The DUF1492 domain-containing protein from Megasphaera offers a nanobody an awkward surface. Its helices mix acidic and basic side chains around a few greasy ones, so a binder has to cover the nonpolar patches while matching charges that reverse over short distances.

The target: MTATEYLESIRRLDVRLRMKEKERACVEQDICSIQAIDYSKDHVSGTHTADIADKITRLDDIIAEIEREWDELINRRAAARRLIRTMPDGIGQELLIAVYVRARDIHEVADDMHVSRSQFYRMRMAAIQEFAPYYHKLGQIGTP

The starting nanobody: EVQLVESGGGLVQAGGSLRLSCVASGILISNYIMAWYRQPPGNERDWVATIAIIKTRYADSVKGRFTVSRDNAKNTLYLQMNSLEPEDTATYYCWDRVNEIWGQGTLVTVSS

Backbone model:
């Protein structure tokens, strides 16, 4: 696994987890909407009851997945912080911490650094290249 | 509009206790991963505690002394801080993972 793949895998895990968190909110809203319709019609049908039960089961499953994946994400970010901190102090180290450990918005980080978007991407590439020898020497865990 | 407002900070003697509150509006806190962070003077913002949907986690430096909890009826997140030490002096922030929203912070000063 390359240093780029290692760092980007952490961001991809976060993206997938955020999509599950949004899915949870949608399922929860669907349950509330179905319950409101049932009360407005003065009758409860068996189809509505079974539909709500299926959605509640889905909601419980999503919650369990979110809980587990959050723990994994926090552990991966902590490990990445330790590896990145083995680099010499500098802007490359600070950039990688901001992006991959603190998961800050890339545009906000670029603005704080007073650089253009294109300058930021070049700086990130350089920072990853500076990180790569430390990653390969000190800290490949569970990779081929 | 999502807002988080922290309160309950102040001056306390070492060994004392303090409870911080974070009142949320625009979200139901029971549905989101929430956290407490702190920023000591002149230092980076450090993680203190997380309350996920079910599970809580703590930084090693606060385990056994701090407890995070929530009151869904009041839509409020709490941080109970016991056995306070001067090293706990910081501005404490509430954080919402989904919206990436921070509160304004509440200052805690622990005197020796």
């Amino acid at each position: 696994m390359t240093a780029t793949e290692y760092l980007e895998s952490i961001r991809r895990l976060d993206v997938r987890l955020r999509m599950k968190e949004k899915e949870r909110a949608c399922v929860e809203q669907d349950i509330c909407s179905i319950q409101a319709i049932d009360y407005s019609k003065d009758h409860v049908s068996g189809t509505h009851t079974a539909d709500i039960a299926d959605k509640i089961t889905r909601l419980d499953d999503i919650i369990a997945e979110i809980e587990r994946e959050w723990d994994e994400l926090i552990n991966r970010r902590a490990a990445a912080r330790r590896l990145i901190r083995t680099m010499p102090d500098g802007i490359g180290q600070e950039l990688l911490i901001a992006v991959y450990v603190r998961a800050r918005d890339i545009h906000e980080v670029a603005d704080d650094m007073h650089v253009s978007r294109s300058q930021f991407y070049r700086m990130r590439m350089a920072a990853i290249q500076e990180f790569a020898p430390y990653y390969h020497k000190l800290g490949q865990i569970g990779t081929p | 509009e999502v807002q988080l407002v922290e309160s309950g900070g102040g001056l306390v003697q070492a060994g004392g206790s303090l409870r911080l509150s974070c009142v949320a509006s625009g979200i139901l806190i029971s549905n989101y991963i929430m956290a407490w962070y702190r920023q000591p003077p002149g230092n980076e913002r450090d993680w203190v505690a997380t309350i996920a949907i079910i599970k809580t986690r703590y930084a090693d430096s606060v385990k056994g002394r701090f407890t995070v909890s929530r009151d869904n009826a009041k839509n409020t997140l709490y941080l109970q801080m016991n056995s306070l030490e001067p090293e706990d002096t910081a501005t404490y922030y509430c954080w919402d993972r989904v919206n990436e929203i921070w509160g304004q912070g509440t200052l805690v000063t622990v005197s020796s």

Numbering runs sequentially along each chain, without an antibody scheme. Each step changes the parent, the best binder so far. All structures and outcomes here are computed from models of the interface, not measured.

## Step 1

What do Y32Q, I33N and V98W do to the interaction?

Prediction: They loosen it. In the parent, CDR1's Y32 grazes target R24, I33 rests on target W70, and CDR3's V98 lies against target E21. The variant has no reliable pose. A polar group beside W70 or crowding near E21 could be responsible.

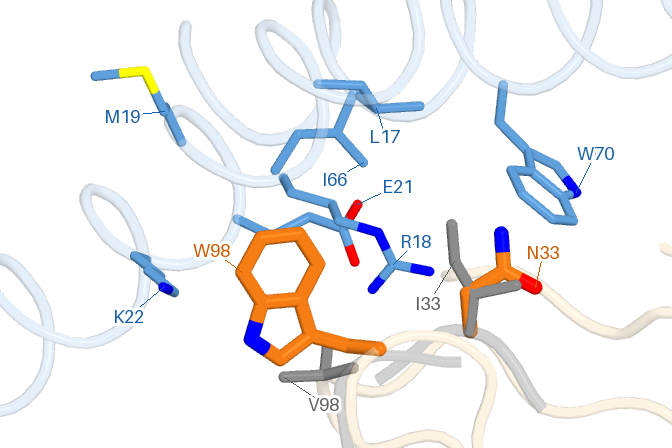
V98W and I33N near target E21 and W70, overlaid on the parent's pose, with old side chains gray, new ones orange and target residues blue. The close-ups each come from a single predicted structure, whose polar contacts are dashed; some don't hold up in repeat predictions, and the text doesn't count them.

## Step 2

Are A52L and K55D in CDR2 worth making?

Prediction: Probably not; binding should fall. A52 only brushes target E67 and W70, while K55 contacts target E67 and forms a salt bridge with target D71. No dependable pose emerges. Aspartate would plausibly be repelled by those acids.

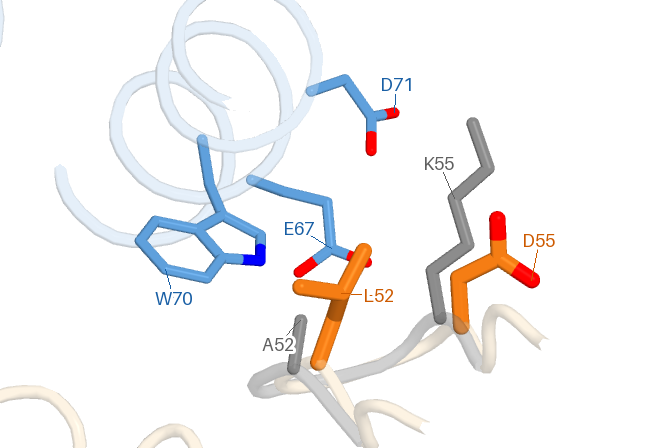
K55D and A52L near target E67, W70 and D71, overlaid on the parent's pose.

## Step 3

Would S30T, N31R and I33V in CDR1 leave binding unaffected?

Prediction: No, it would rise sharply, and this becomes the parent. T30 now grazes target R24. R31 keeps the backbone hydrogen bond to R24 but drops asparagine's bond to target E28. The smaller V33 touches target E21 as well as W70.

The framework joins in: binder E44 and D46 gain salt bridges to target R104 and R102, and binder W47 meets target I74. Some contacts fade elsewhere, so the gain may reflect a better overall seating.

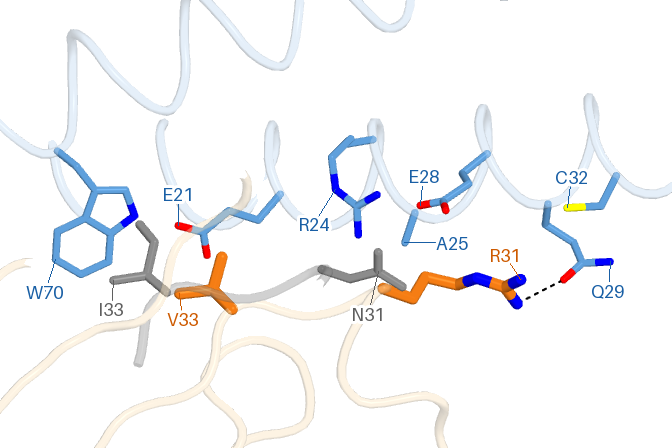
N31R and I33V with target E21, R24, E28 and W70.

## Step 4

How do R97N and V98L in CDR3 affect the interaction?

Prediction: They loosen it greatly. R97 bridges target D14 and E21 and lies against target R18 and W70, while V98 touches target E21 and K22. The variant finds no convincing pose. Asparagine lacks arginine's reach and charge, making it the likelier cause.

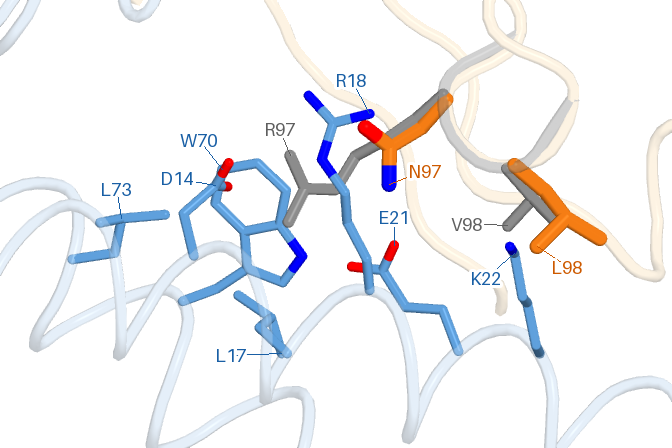
R97N and V98L near target D14, R18, E21, K22 and W70, overlaid on the parent's pose.

## Step 5

Is it worth trying T30Y with R31T?

Prediction: Probably not; a large drop is expected. Y30 makes no lasting contact, though T31 retains the backbone bond to target R24. The binder shifts, losing the new framework salt bridges and I53's contact with R24. Either change could drive the shift.

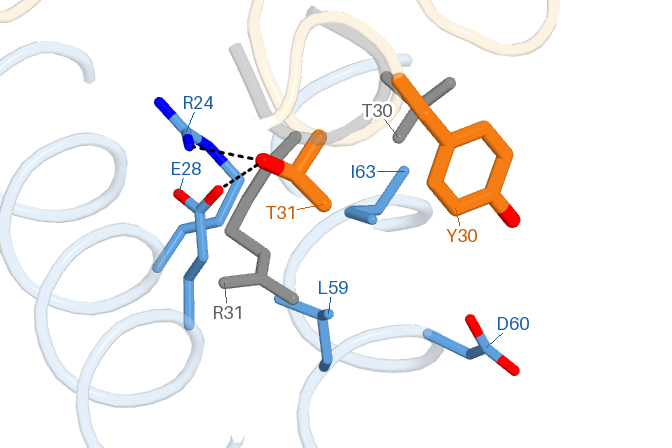
R31T and T30Y near target R24, E28 and I63, with the parent overlaid on the new pose.

## Step 6

Is binding indifferent to Y32N and V98L?

Prediction: No, it would rise, and both carry forward. Where tyrosine only skimmed the target, N32 hydrogen-bonds to target R24, and binder R31 settles against that residue too. L98 keeps valine's contacts with target E21 and K22. Other contacts are traded, but the new bond is a plausible source of the gain.

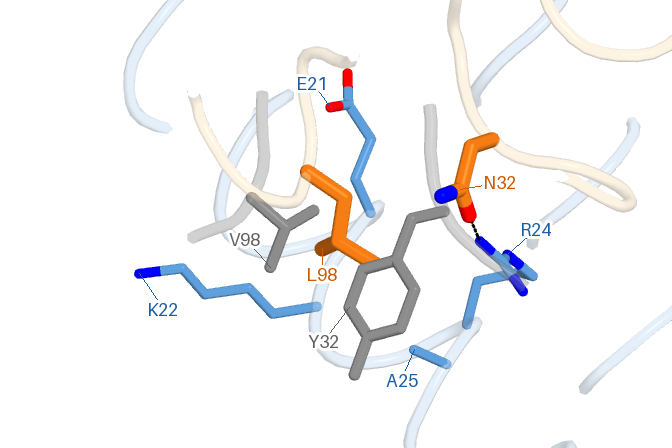
V98L and Y32N with target E21, K22, R24 and A25.

## Step 7

What does T50L in CDR2 do to the interaction?

Prediction: It tightens it, giving a new parent. Threonine touches target W70 and I74; leucine touches only W70, but its wholly nonpolar side chain probably suits that ring better. Amid some reshuffling, binder E44 regains its bridge to target R104, and binder I53 returns to target R24.

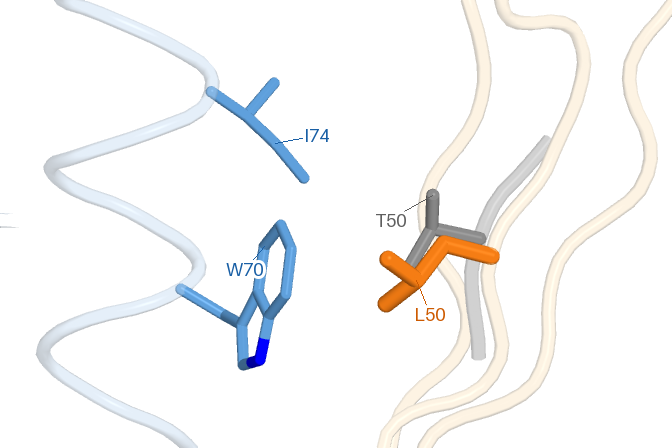
T50L with target W70 and I74.

## Step 8

Does K55R earn a place?

Prediction: Not for binding; little change is expected, and lysine stays. Arginine keeps the contacts with target E67 and restores a bridge to target D71 that this parent lacks. However, binder R57 loses touch with target W70, which may offset it.

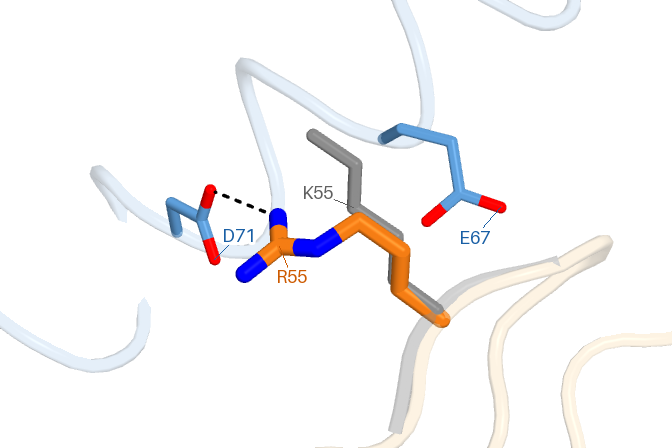
K55R with target E67 and D71.

## Step 9

Would binding hold steady with I54V, R97E and L98F?

Prediction: No, it would drop steeply. V54 keeps its backbone bond to target E67, and F98 adds target A25 to its K22 contact. But E97 forfeits the bridges to target D14 and E21 and puts negative charge beside E21, the likeliest problem. Binder N32's hydrogen bond and E44's salt bridges also go.

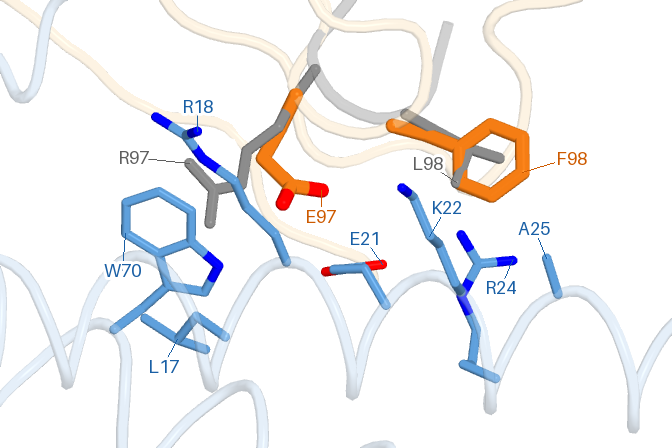
R97E and L98F with target R18, E21, K22, A25 and W70.

## Step 10

What does E100D in CDR3 do to the interaction?

Prediction: Nothing notable, and the parent stays. The shorter aspartate gives up glutamate's salt bridge with target R18, suggesting that this pairing contributes little.

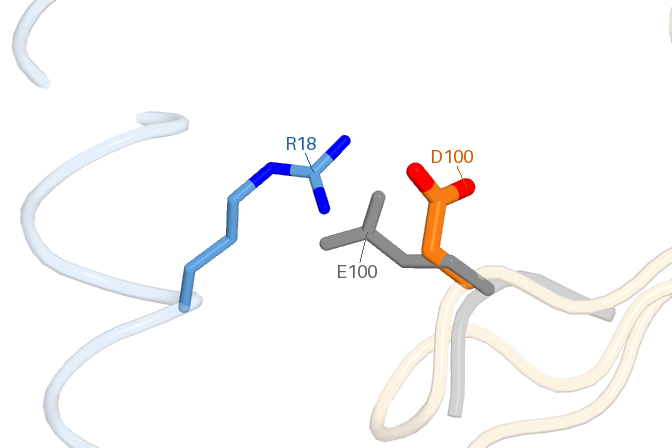
E100D with target R18.

## Step 11

Is N32D worthwhile?

Prediction: Not for binding; no real change is expected, so asparagine remains. The hydrogen bond to target R24 becomes a salt bridge. The cost of stripping water from a charged group may cancel the added attraction.

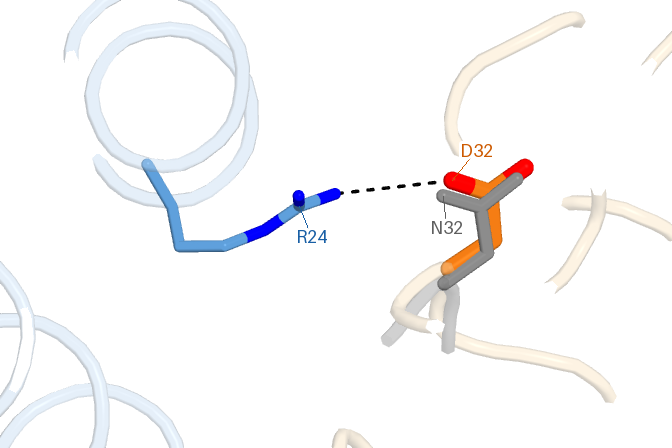
N32D with target R24.

## Step 12

Would L50Y, I53M and R97Q leave binding as it is?

Prediction: No, it would fall a long way. All alter established contacts: L50 on target W70, I53 on target R24, I63 and I66, and R97 with target D14 and E21. No trustworthy pose results. Lost charge at 97 would fit earlier steps, but the other changes may also contribute.

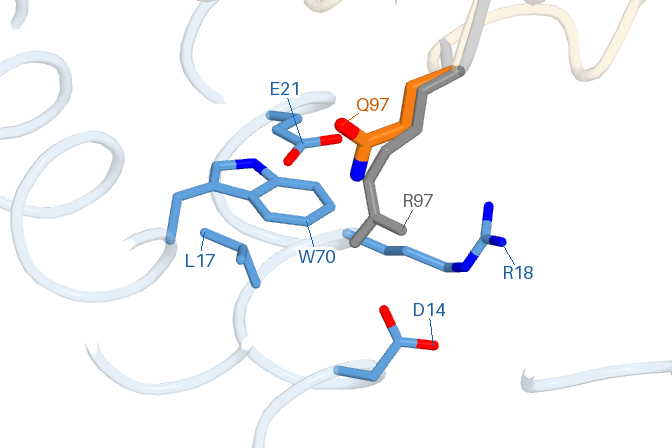
R97Q near target D14, R18, E21 and W70, overlaid on the parent's pose.

## Step 13

How does V33T affect the interaction?

Prediction: The interaction holds about level, and valine stays. Threonine, similar in shape, still rests on target W70 and adds hydrogen bonds to W70 and target E21. These may just repay the cost of burying a hydroxyl.

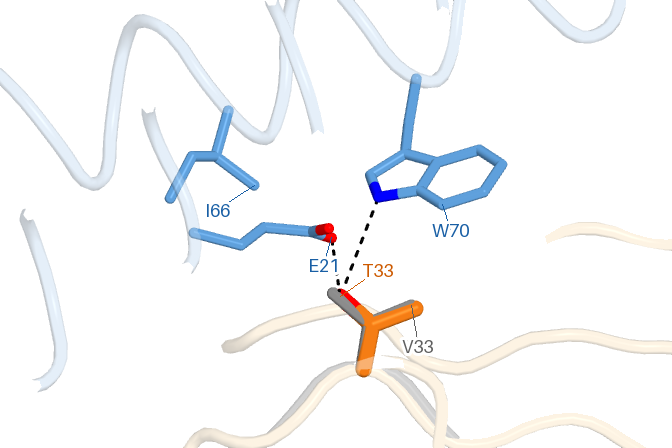
V33T with target E21, I66 and W70.

## Step 14

Are K55R and R97K worth making together?

Prediction: Probably not; binding should fall sharply. Both keep their positive charge, yet the model cannot settle on a pose. K55R alone is neutral in this parent, which points to R97K. Lysine probably cannot match arginine's flat, branched tip in spanning target D14 and E21 beside W70.

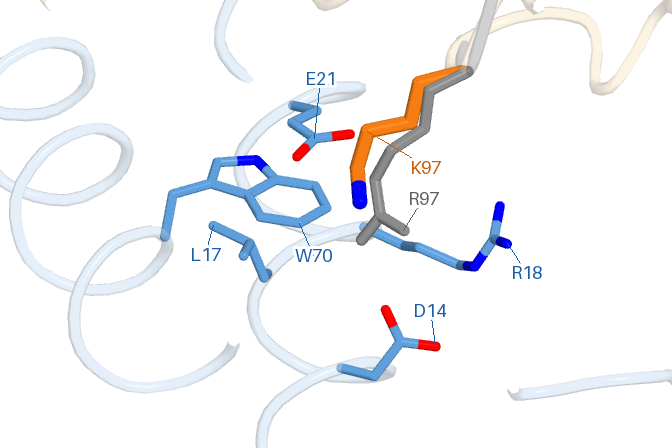
R97K near target D14, R18, E21 and W70, overlaid on the parent's pose.

## Step 15

Would R31K, A52L and R57E make no difference to binding?

Prediction: No, it would drop. K31 preserves the salt bridge that R31 now makes with target E28, and L52 presses against target E67 and W70. E57, though, loses arginine's bridges to target E67 and D71 and faces D71 with like charge. That reversal probably outweighs the added packing.

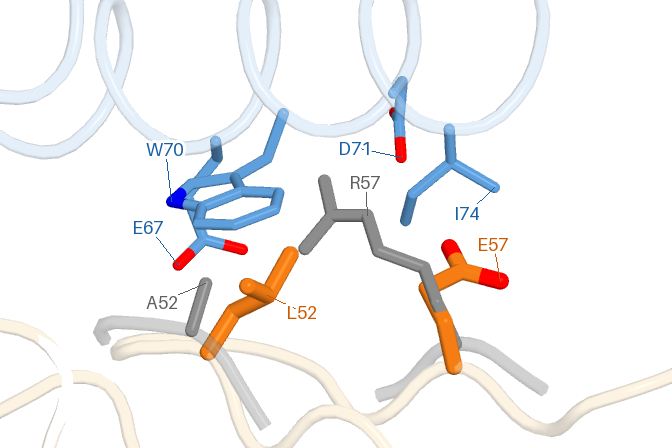
R57E and A52L with target E67, W70, D71 and I74.

## Step 16

What do A52I, K55D and E100R do to the interaction?

Prediction: They loosen it greatly, leaving no credible pose. I52 adds bulk where alanine skims target W70, D55 would face target E67 and D71, and R100 would face target R18. Repulsion is a reasonable explanation, though no change is isolated.

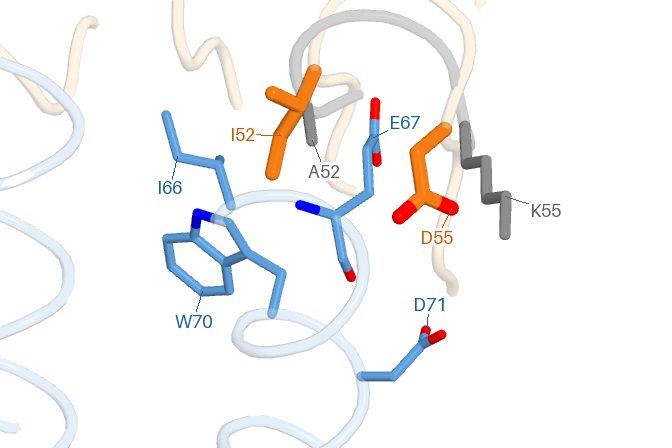
A52I and K55D near target E67, W70 and D71, overlaid on the parent's pose.

## What the target wants

The best design comes from step 7 and carries S30T, N31R, Y32N, I33V, T50L and V98L. It is predicted to bind far better than the start, with a confidently modelled interface.

Its sequence: EVQLVESGGGLVQAGGSLRLSCVASGILITRNVMAWYRQPPGNERDWVALIAIIKTRYADSVKGRFTVSRDNAKNTLYLQMNSLEPEDTATYYCWDRLNEIWGQGTLVTVSS

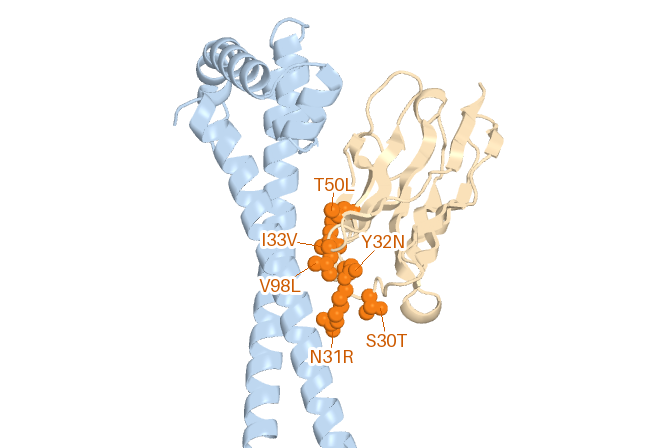
The final complex, with the target pale blue, the binder pale orange and the changed side chains as orange spheres.

The predictions favor nonpolar cover for the target's greasy patch: binder L50 and V33 on W70, I53 on I63 and I66, and W47 on I74. Threonine also serves at binder position 33.

Around that patch, they favor matched charges. Keep binder R97 for target D14 and E21, since every variant replacing it fares far worse, though always alongside other changes. Target E67 and D71 suit binder R57 and either lysine or arginine at 55. Binder R31 pairs with target E28, asparagine or aspartate at 32 with target R24, and framework E44 and D46 with target R81, R102 and R104.

Avoid acids at binder positions 55, 57 and 97. And don't assume every salt bridge pays: adding one at 32 or 55, or removing one at 100, leaves predicted binding about the same.